Scientist: The target is a bacterial sensor protein, with this sequence: MNKIEKTGPLSFLVVDDEVSMCKTHKEICGHFFPSSEFAYVFNGSEALEILGQRRFDVLITDFSMRGMDGITLLESISDNHPMMIKIIFLGAELEEKNSKRVKKLGGVKIFQKPDVMSMWRQIRAICGGE

The starting design is an 89-residue minibinder: KKVEYGVIPAKDKKAAKKFVKKVEKKLKKKLKGYKVKATPYGSEDDSAPPFKPSGKVDVTVNGVTVSFSDFDPSKDYFLFQLQIELEPQ

Co-folded model of the target and the binder:
């Protein structure tokens, strides 16, 4: 496979309808990846729009969102973003049917709210030279 | 009932716990229609890279911002997570 090396700054997209969570992600991201580009949107429709305009290295999405949920979002983009790291940040455990949907997508990482620091530590391990 | 999140800088876990109490105190003054509880949350260690704060630190909860500026810019700090529970009264 290609090296997980990038010559420019990493770019992160967060999709979560809670502004305090988005700001928390942004603050932590700025400390782990000081040169990174960071964007956040509040729903799946906005996420689809920005993903159609720009490429991101990492997508972090909530599952429980009004309208398009996080799994539906990932299903919608899976063929167009093969190199993007895809993360679901859950407030509750997935029901079996939804767990199967995520497994079918492949390559999706799951983390539990509200432990934002644990998630970002693992992102740094993946992206920061490991 | 509503749960919100934030981050704060501190030199170690002991300092982080004290700082979380300061955040709670300031939020209680500004969120008078709410019962406010702030607690340290997340992993037990300070594994985020250390940094030197450049000035003010803001914590925003439910549209309300509280600010802190008493950091030593010559010293290393670690980033700690906090959880804030809001309960309307």
């Amino acid at each position: 496979m290609n090296k997980i090396e990038k010559t420019g700054p990493l770019s992160f997209l967060v999709v979560d309808d809670e502004v305090s969570m988005c700001k928390t992600h942004k603050e932590i991201c700025g400390h782990f990846f000081p040169s990174s580009e960071f964007a956040y949107v509040f729903n799946g429709s906005e996420a689809l729009e920005i993903l159609g305009q720009r490429r991101f290295d990492v997508l972090i999405t909530d599952f429980s969102m009004r309208g398009m949920d996080g799994i539906t979002l990932l299903e919608s983009i899976s063929d167009n973003h093969p190199m993007m790291i895809k993360i679901i940040f859950l407030g509750a455990e997935l029901e079996e049917k939804n767990s199967k949907r995520v497994k079918k997508l492949g390559g999706v990482k799951i983390f539990q709210k509200p432990d934002v620091m644990s998630m970002w530590r693992q992102i740094r391990a993946i992206c920061g030279g490991e | 009932k509503k749960v919100e999140y934030g981050v704060i800088p501190a030199k170690d876990k002991k300092a982080a716990k004290k700082f979380v109490k300061k955040v709670e105190k300031k939020l209680k003054k500004k969120l008078k229609g709410y019962k406010v509880k702030a607690t340290p949350y997340g992993s037990e260690d300070d594994s985020a890279p250390p940094f030197k704060p450049s000035g003010k630190v803001d914590v925003t909860v439910n549209g309300v911002t509280v600010s802190f500026s008493d950091f030593d810019p010559s010293k290393d700090y670690f980033l700690f997570q906090l959880q804030i529970e809001l309960e309307p009264q």

Where is the site?

Colleague: On a surface of helices and adjoining loops. All the structures and binding outcomes here are predicted rather than measured. Each trial mutates the best binder so far, which we call the template.

Scientist: The first trial makes Tyr41→Val in strand 2 and Gln81→His in strand 5. The start has no reliable pose, so neither has known contacts. Does predicted binding go up, go down, or stay flat?

Colleague: Down. The variant has no reliable pose either, so contacts cannot explain it. The start remains the template.

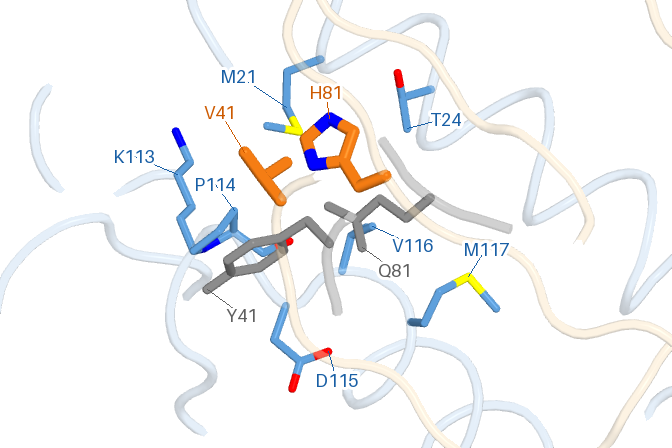
Gln81→His and Tyr41→Val, with old side chains gray, new ones orange, and target residues, including Pro114 and Val116, blue. Dashes in these pictures mark polar contacts in a single prediction; the discussion ignores those that don't recur across predictions.

Scientist: Is Val7→Ala in strand 1 with Tyr41→Trp, again with no contacts to go on, likely to make the binder stickier?

Colleague: Yes, likely far stickier, and this becomes the template. A pose emerges, with Ala7 against target Glu27 and Trp41 against target Pro114 and Asp115. Aromatic rings often stack well on proline, but neither mutation is tested alone.

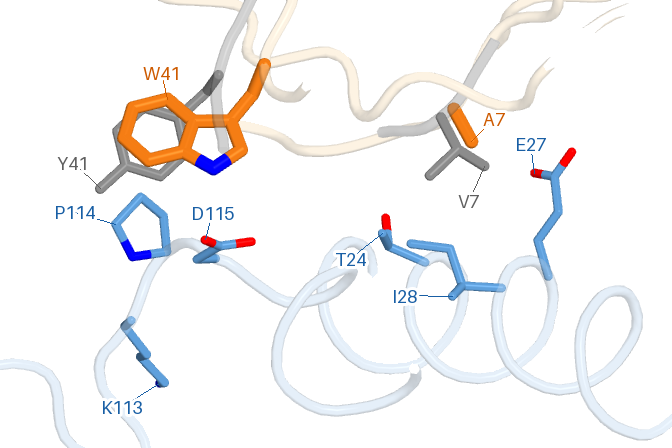
Val7→Ala and Tyr41→Trp with target Glu27, Pro114 and Asp115.

Scientist: Rate Ala7→Val, Pro49→Asp and Val57→Thr: helps, hurts, or neutral? Ala7 touches target Glu27, loop residue Pro49 grazes target His31 and Arg124, and Val57 in strand 3 has no lasting contact.

Colleague: The set helps in the prediction and is carried forward. Val7 reaches target Ile28 as well as Glu27, plausibly burying more hydrophobic surface. Asp49 only grazes Arg124 and Thr57 stays off the target, though any of the three may contribute.

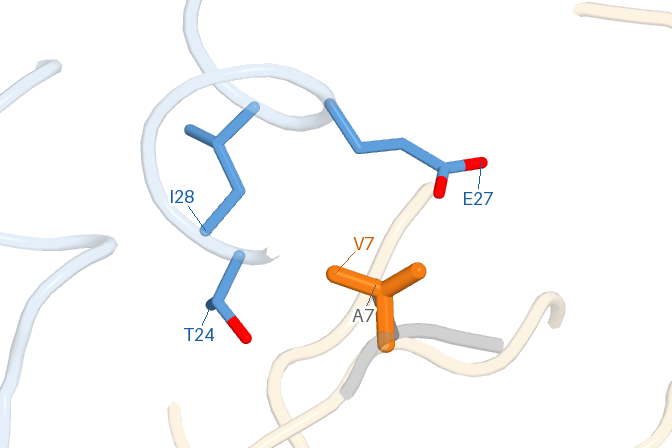
Ala7→Val with target Thr24, Glu27 and Ile28.

Scientist: Next come Gly6→Met, Trp41→Tyr, Asp49→Pro and Phe51→Tyr. Gly6's backbone hydrogen-bonds to target Thr24, loop residue Phe51 rests on target His31, and the others sit as just described. Up, down, or flat?

Colleague: Predicted binding goes up, and all four enter the template. Met6, Tyr41 and Tyr51 keep their predecessors' contacts. Pro49 lies against target His31 and adds a backbone hydrogen bond to it. Binder Asp45 gains salt bridges to target Arg121 and Arg124, while binder Asp46 and Ala48 lose some packing. Proline may stiffen the loop usefully, but its effect is not isolated.

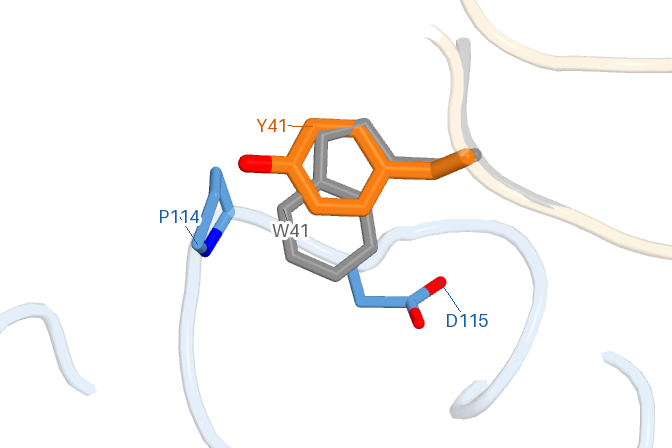
Trp41→Tyr with target Pro114 and Asp115.

Scientist: Would Ser43→Leu, Pro49→Val, Tyr51→Leu and Leu79→Phe make it stickier? Ser43 hydrogen-bonds to target Arg121. The others touch target His31, and Leu79, in strand 5, also meets Ile28.

Colleague: No, it is predicted to be far less sticky. Leu43 leaves Arg121, Val49 shifts to target Phe32, and Leu51 and Phe79 touch only His31. The lost hydrogen bonds and Ile28 packing probably matter. The template stays.

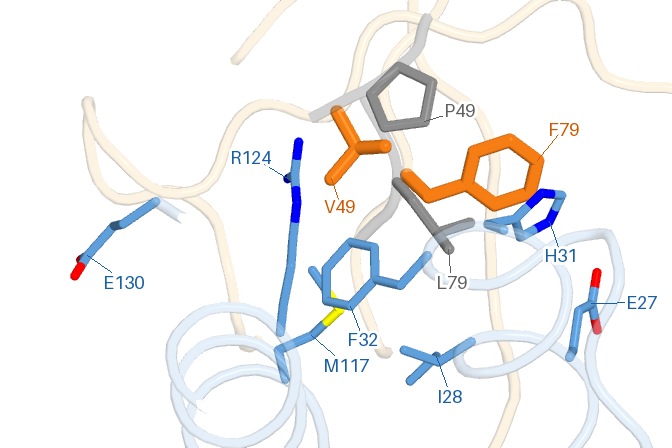
Leu79→Phe and Pro49→Val with target Ile28, His31 and Phe32.

Scientist: Rate Glu4→Tyr, Tyr5→His and Met6→Gln. This stretch of strand 1 hydrogen-bonds to target Ser20 and Thr24, and Tyr5 nestles among target Glu18, Ser20, Met21, Thr24 and Pro114.

Colleague: It hurts predicted binding badly, leaving no dependable pose. Histidine may be too small and polar for tyrosine's niche, though its neighbours change too.

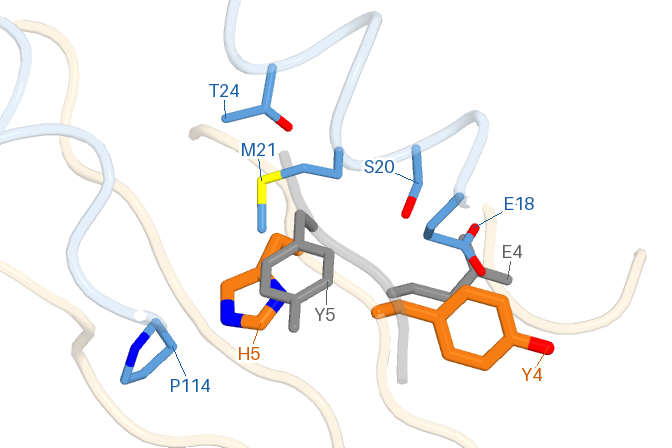
Tyr5→His and Glu4→Tyr laid onto the template's pose, with target Glu18, Ser20 and Met21.

Scientist: Up, down, or flat for Tyr5→Gln with Gln81→His? Tyr5 fills that niche, while Gln81 hydrogen-bonds to the target backbone at Pro114, Val116 and Met117.

Colleague: Far down, as modelled. Gln5 keeps its backbone bonds but lies against only Ser20 and Met21. His81 touches all three partners yet bonds only to Pro114. A rigid ring probably cannot match the reach of glutamine's flexible amide.

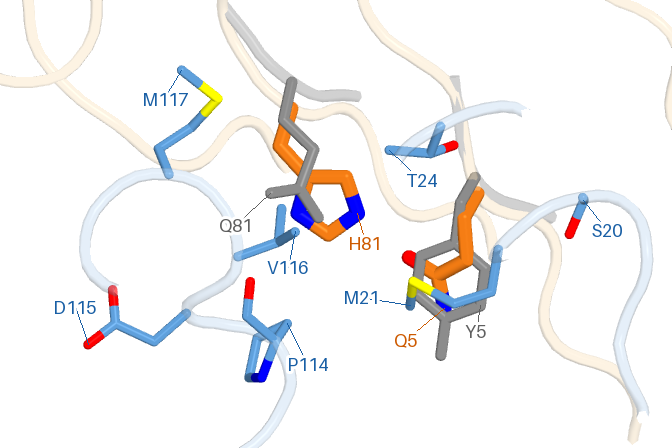
Tyr5→Gln and Gln81→His with target Ser20, Met21, Pro114 and Val116.

Scientist: Is it stickier with Glu4→Thr, Val7→Asn and Asp45→Ile? Glu4 bonds to target Ser20, Val7 touches target Glu27 and Ile28, and Asp45 pairs with target Arg121 and Arg124.

Colleague: No, likely far less sticky, with no convincing pose predicted. Isoleucine cannot form salt bridges, and asparagine puts a polar group at a hydrophobic contact, so either could contribute.

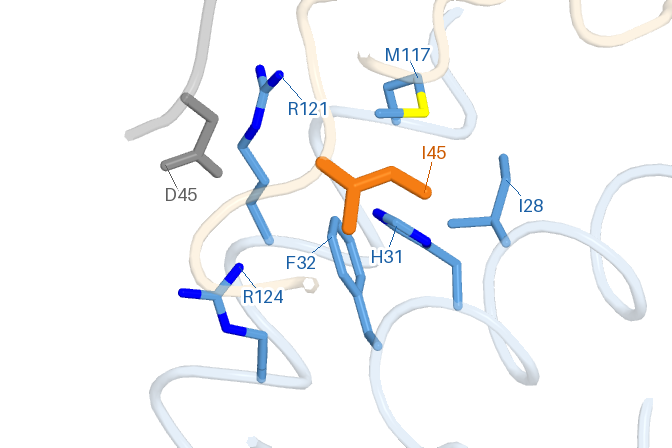
Asp45→Ile laid onto the template's pose, with target Arg121 and Arg124.

Scientist: Rate Tyr5→His, Asp45→Met, Tyr51→Arg and Gln81→Phe. The old residues meet the target's Met21 niche, arginine pair, His31 and backbone around Val116, respectively.

Colleague: They hurt greatly in the prediction, and the binder cannot be placed reliably. Methionine lacks the charge and phenylalanine the hydrogen-bonding groups, so several attachments probably fail together.

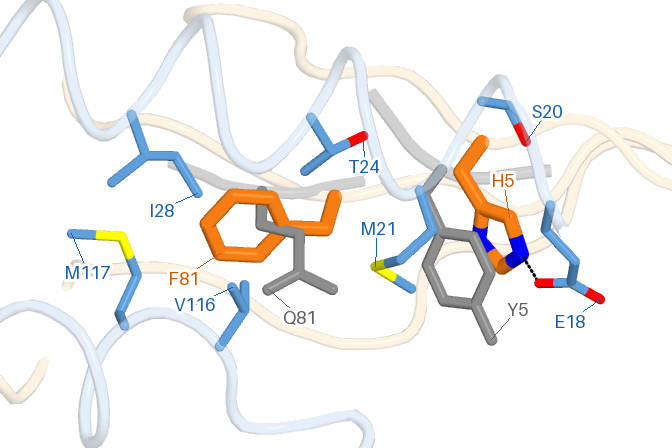
Tyr5→His and Gln81→Phe with target Met21, Thr24 and Val116.

Scientist: Which way does binding go with Phe80→Asp and Gln81→Met? Phe80 has no persistent target contact, and Gln81 holds the target backbone.

Colleague: Sharply down, by prediction. Met81 rests on target Thr24 and Val116 without those hydrogen bonds. Their loss may explain it, or Asp80 may unsettle the binder's own strand.

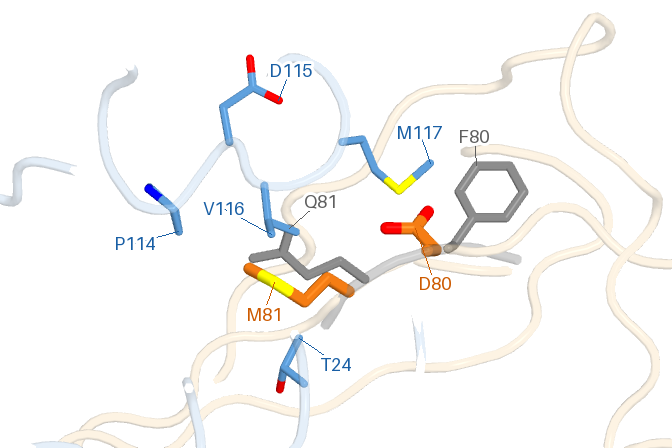
Gln81→Met and Phe80→Asp with target Thr24, Pro114 and Val116.

Scientist: Would Tyr5→Met, Tyr41→Phe, Pro49→Met and Gln81→Glu be stickier? Both tyrosines and Gln81 converge on target Pro114, while Pro49 meets target His31.

Colleague: No, it is expected to be far less sticky, and no trustworthy pose appears. Glutamate has glutamine's shape but cannot donate hydrogen bonds to backbone carbonyls, which is one possible cause among four mutations.

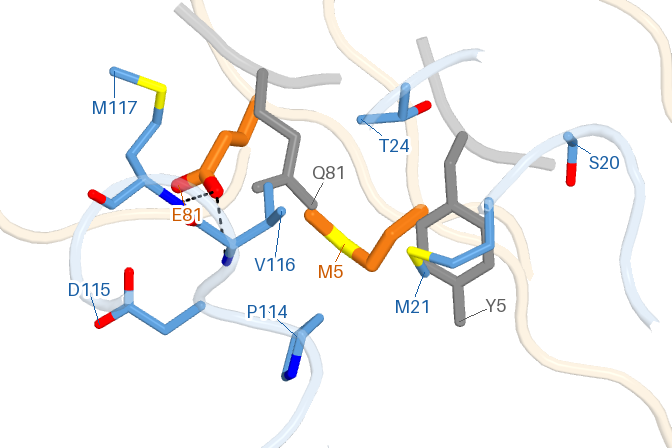
Gln81→Glu and Tyr5→Met with target Met21, Pro114 and Val116.

Scientist: Rate Ala48→Pro with Pro49→Phe. These loop residues lie against target Phe32 and His31, respectively.

Colleague: The pair hurts modelled binding severely. Both keep their partners and also reach target Arg124, but the backbone bond to His31 disappears, and binder Tyr5 loses several contacts. Reshaping the loop may pull strand 1 out of place.

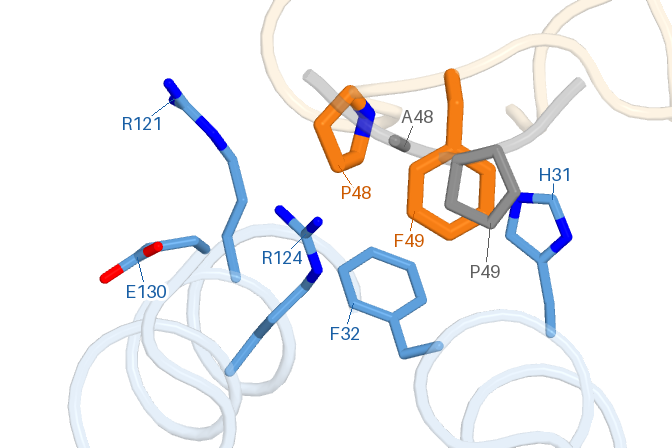
Pro49→Phe and Ala48→Pro with target His31, Phe32 and Arg124.

Scientist: Up, down, or flat for Pro50→Asn and Gln81→Phe? Pro50 only brushes target His31, whereas Gln81 bonds to the target backbone.

Colleague: Far down in the prediction. Asn50 still brushes His31. Phe81 presses on target Thr24, Pro114 and Val116 without hydrogen bonds, and binder Tyr5 loses its hold on Thr24. The new ring may crowd it away.

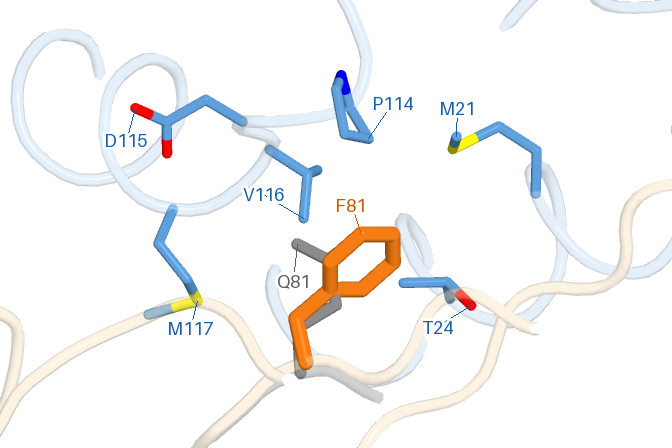
Gln81→Phe with target Thr24, Pro114 and Val116.

Scientist: Is it stickier with Glu4→Lys, Val7→Ser, Tyr41→Trp and Gln83→His? Glu4 bonds to target Ser20 but sits near the like-charged Glu18. Val7 covers target Glu27 and Ile28, and Tyr41 and Gln83 touch target Pro114.

Colleague: No, it is predicted to be far less sticky. Trp41 and His83 keep the old contacts, Lys4 hardly reaches Ser20, and Ser7 trades its packing for a hydrogen bond to Glu27. Those losses seem to outweigh any relief of charge repulsion.

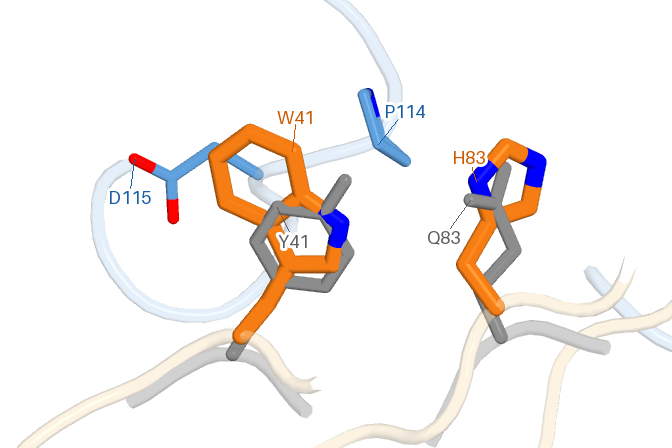
Tyr41→Trp and Gln83→His with target Pro114 and Asp115.

Scientist: Rate Val7→Leu and Pro49→Leu, replacing the residues against target Glu27, Ile28 and His31.

Colleague: They hurt predicted binding heavily. Leu7 additionally reaches target Thr24 and Leu49 target Phe32, but the His31 hydrogen bond goes, and binder Tyr5 parts from Thr24. The extra bulk apparently displaces more useful contacts.

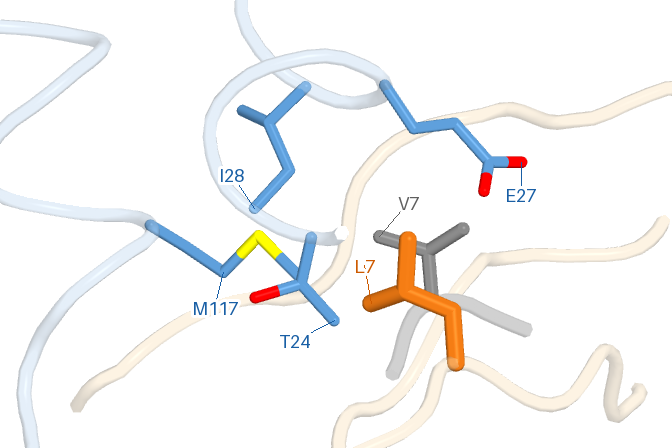
Val7→Leu with target Thr24, Glu27 and Ile28.

Scientist: Up, down, or flat for Val7→Glu, Ser47→Val, Pro49→Gly and Tyr51→Val? Val7 adjoins target Glu27, Ser47 hydrogen-bonds to target Arg124, and the other two meet target His31.

Colleague: Computed binding is far down, with no credible pose. Glu7 could repel Glu27, valine lacks serine's hydroxyl, and glycine may loosen the loop, but these effects cannot be separated.

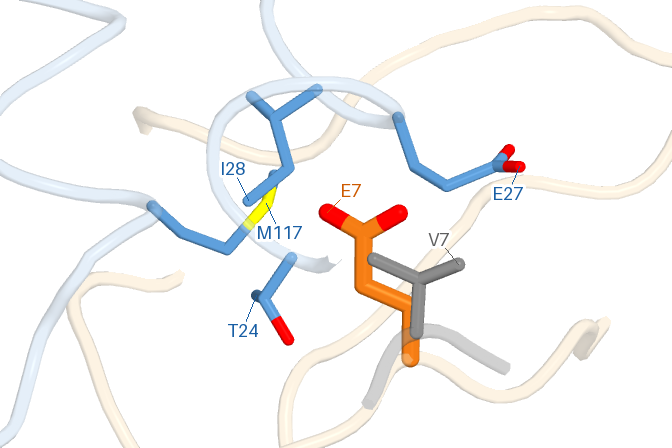
Val7→Glu laid onto the template's pose, with target Glu27 and Ile28.

Scientist: Would Tyr5→Phe with Gln81→Leu be stickier? Tyr5 fills the niche between target Glu18 and Pro114, and Gln81 bonds to the backbone nearby.

Colleague: No, far less sticky, as modelled. Phe5 keeps target Glu18, Ser20 and Met21 but loses Thr24 and Pro114. Leu81 touches those two and Val116 without hydrogen bonds. The missing hydroxyl, the missing amide, or both may be responsible.

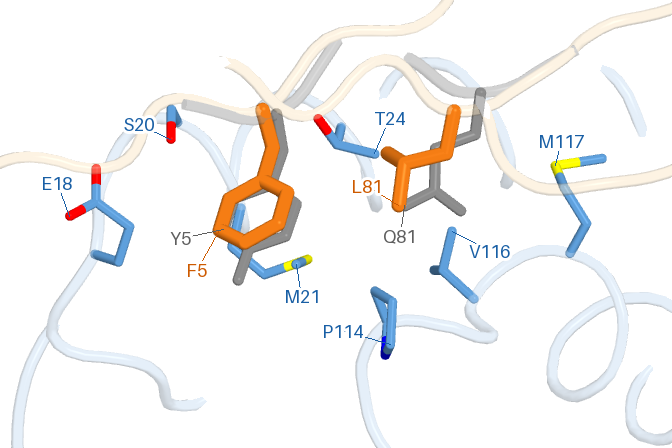
Tyr5→Phe and Gln81→Leu with target Met21, Thr24, Pro114 and Val116.

Scientist: Rate Ser47→Glu, Pro49→Ser, Leu79→Tyr and Gln83→Val. On the target, Ser47 bonds to Arg124, Pro49 meets His31, Leu79 spans Ile28 and His31, and Gln83 touches Pro114.

Colleague: The set is predicted to hurt a great deal. Glu47 touches Arg124 without hydrogen bonds, Ser49 keeps only the backbone bond, Tyr79 exchanges Ile28 for Glu27, and Val83 stays on Pro114. A looser fit along the target's helices is a plausible cause.

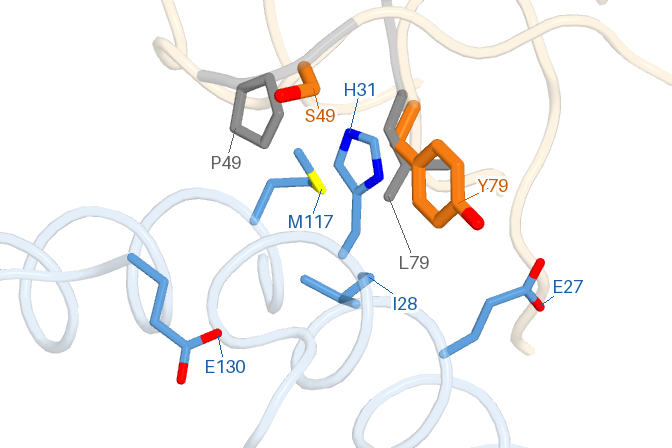
Leu79→Tyr and Pro49→Ser with target Glu27, Ile28 and His31.

Scientist: Which design comes out best overall?

Colleague: The template from the fourth trial: KKVEYMVIPAKDKKAAKKFVKKVEKKLKKKLKGYKVKATPYGSEDDSAPPYKPSGKTDVTVNGVTVSFSDFDPSKDYFLFQLQIELEPQ

It has a confident modelled interface and is predicted to bind far better than the start. Since positions 7, 41 and 49 return to their original residues, it differs only by Gly6→Met, Phe51→Tyr and Val57→Thr. Their contacts do not readily explain so large a gain, though replacing glycine might steady strand 1.

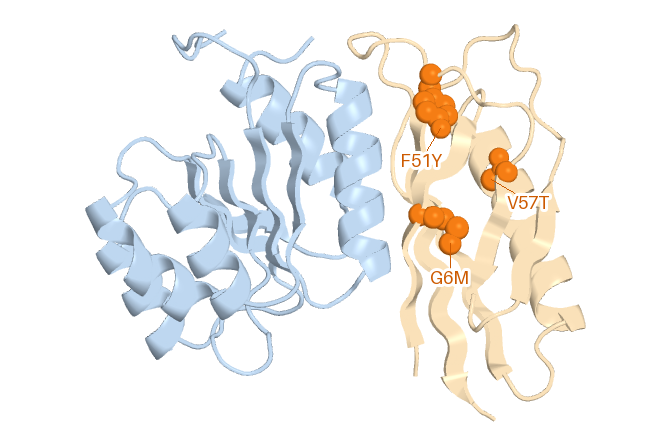
The final complex, with the target pale blue, the binder pale orange, and side chains that differ from the start as orange spheres.

Scientist: So what does this target want from a binder?

Colleague: The predictions favor tyrosine at binder position 5, filling the niche by target Met21 while strand 1's backbone bonds to Ser20 and Thr24. At 81 they favor glutamine, whose amide bonds to the target backbone at Pro114, Val116 and Met117. Around these, they favor modest hydrophobic side chains at 7 and 79 against target Ile28, and an aromatic ring at 41 on target Pro114. In the binder's loop, they favor Pro49 and Tyr51 against target His31, with Ser43, Asp45 and Ser47 offering hydroxyls and negative charge to target Arg121 and Arg124.

The mutations come in groups, so each preference is an inference. Still, the predictions argue against trading hydrogen bonds for hydrophobic bulk, making position 7 polar, or disturbing position 5. Every losing variant with a reliable pose gives up the packing between that position and target Thr24.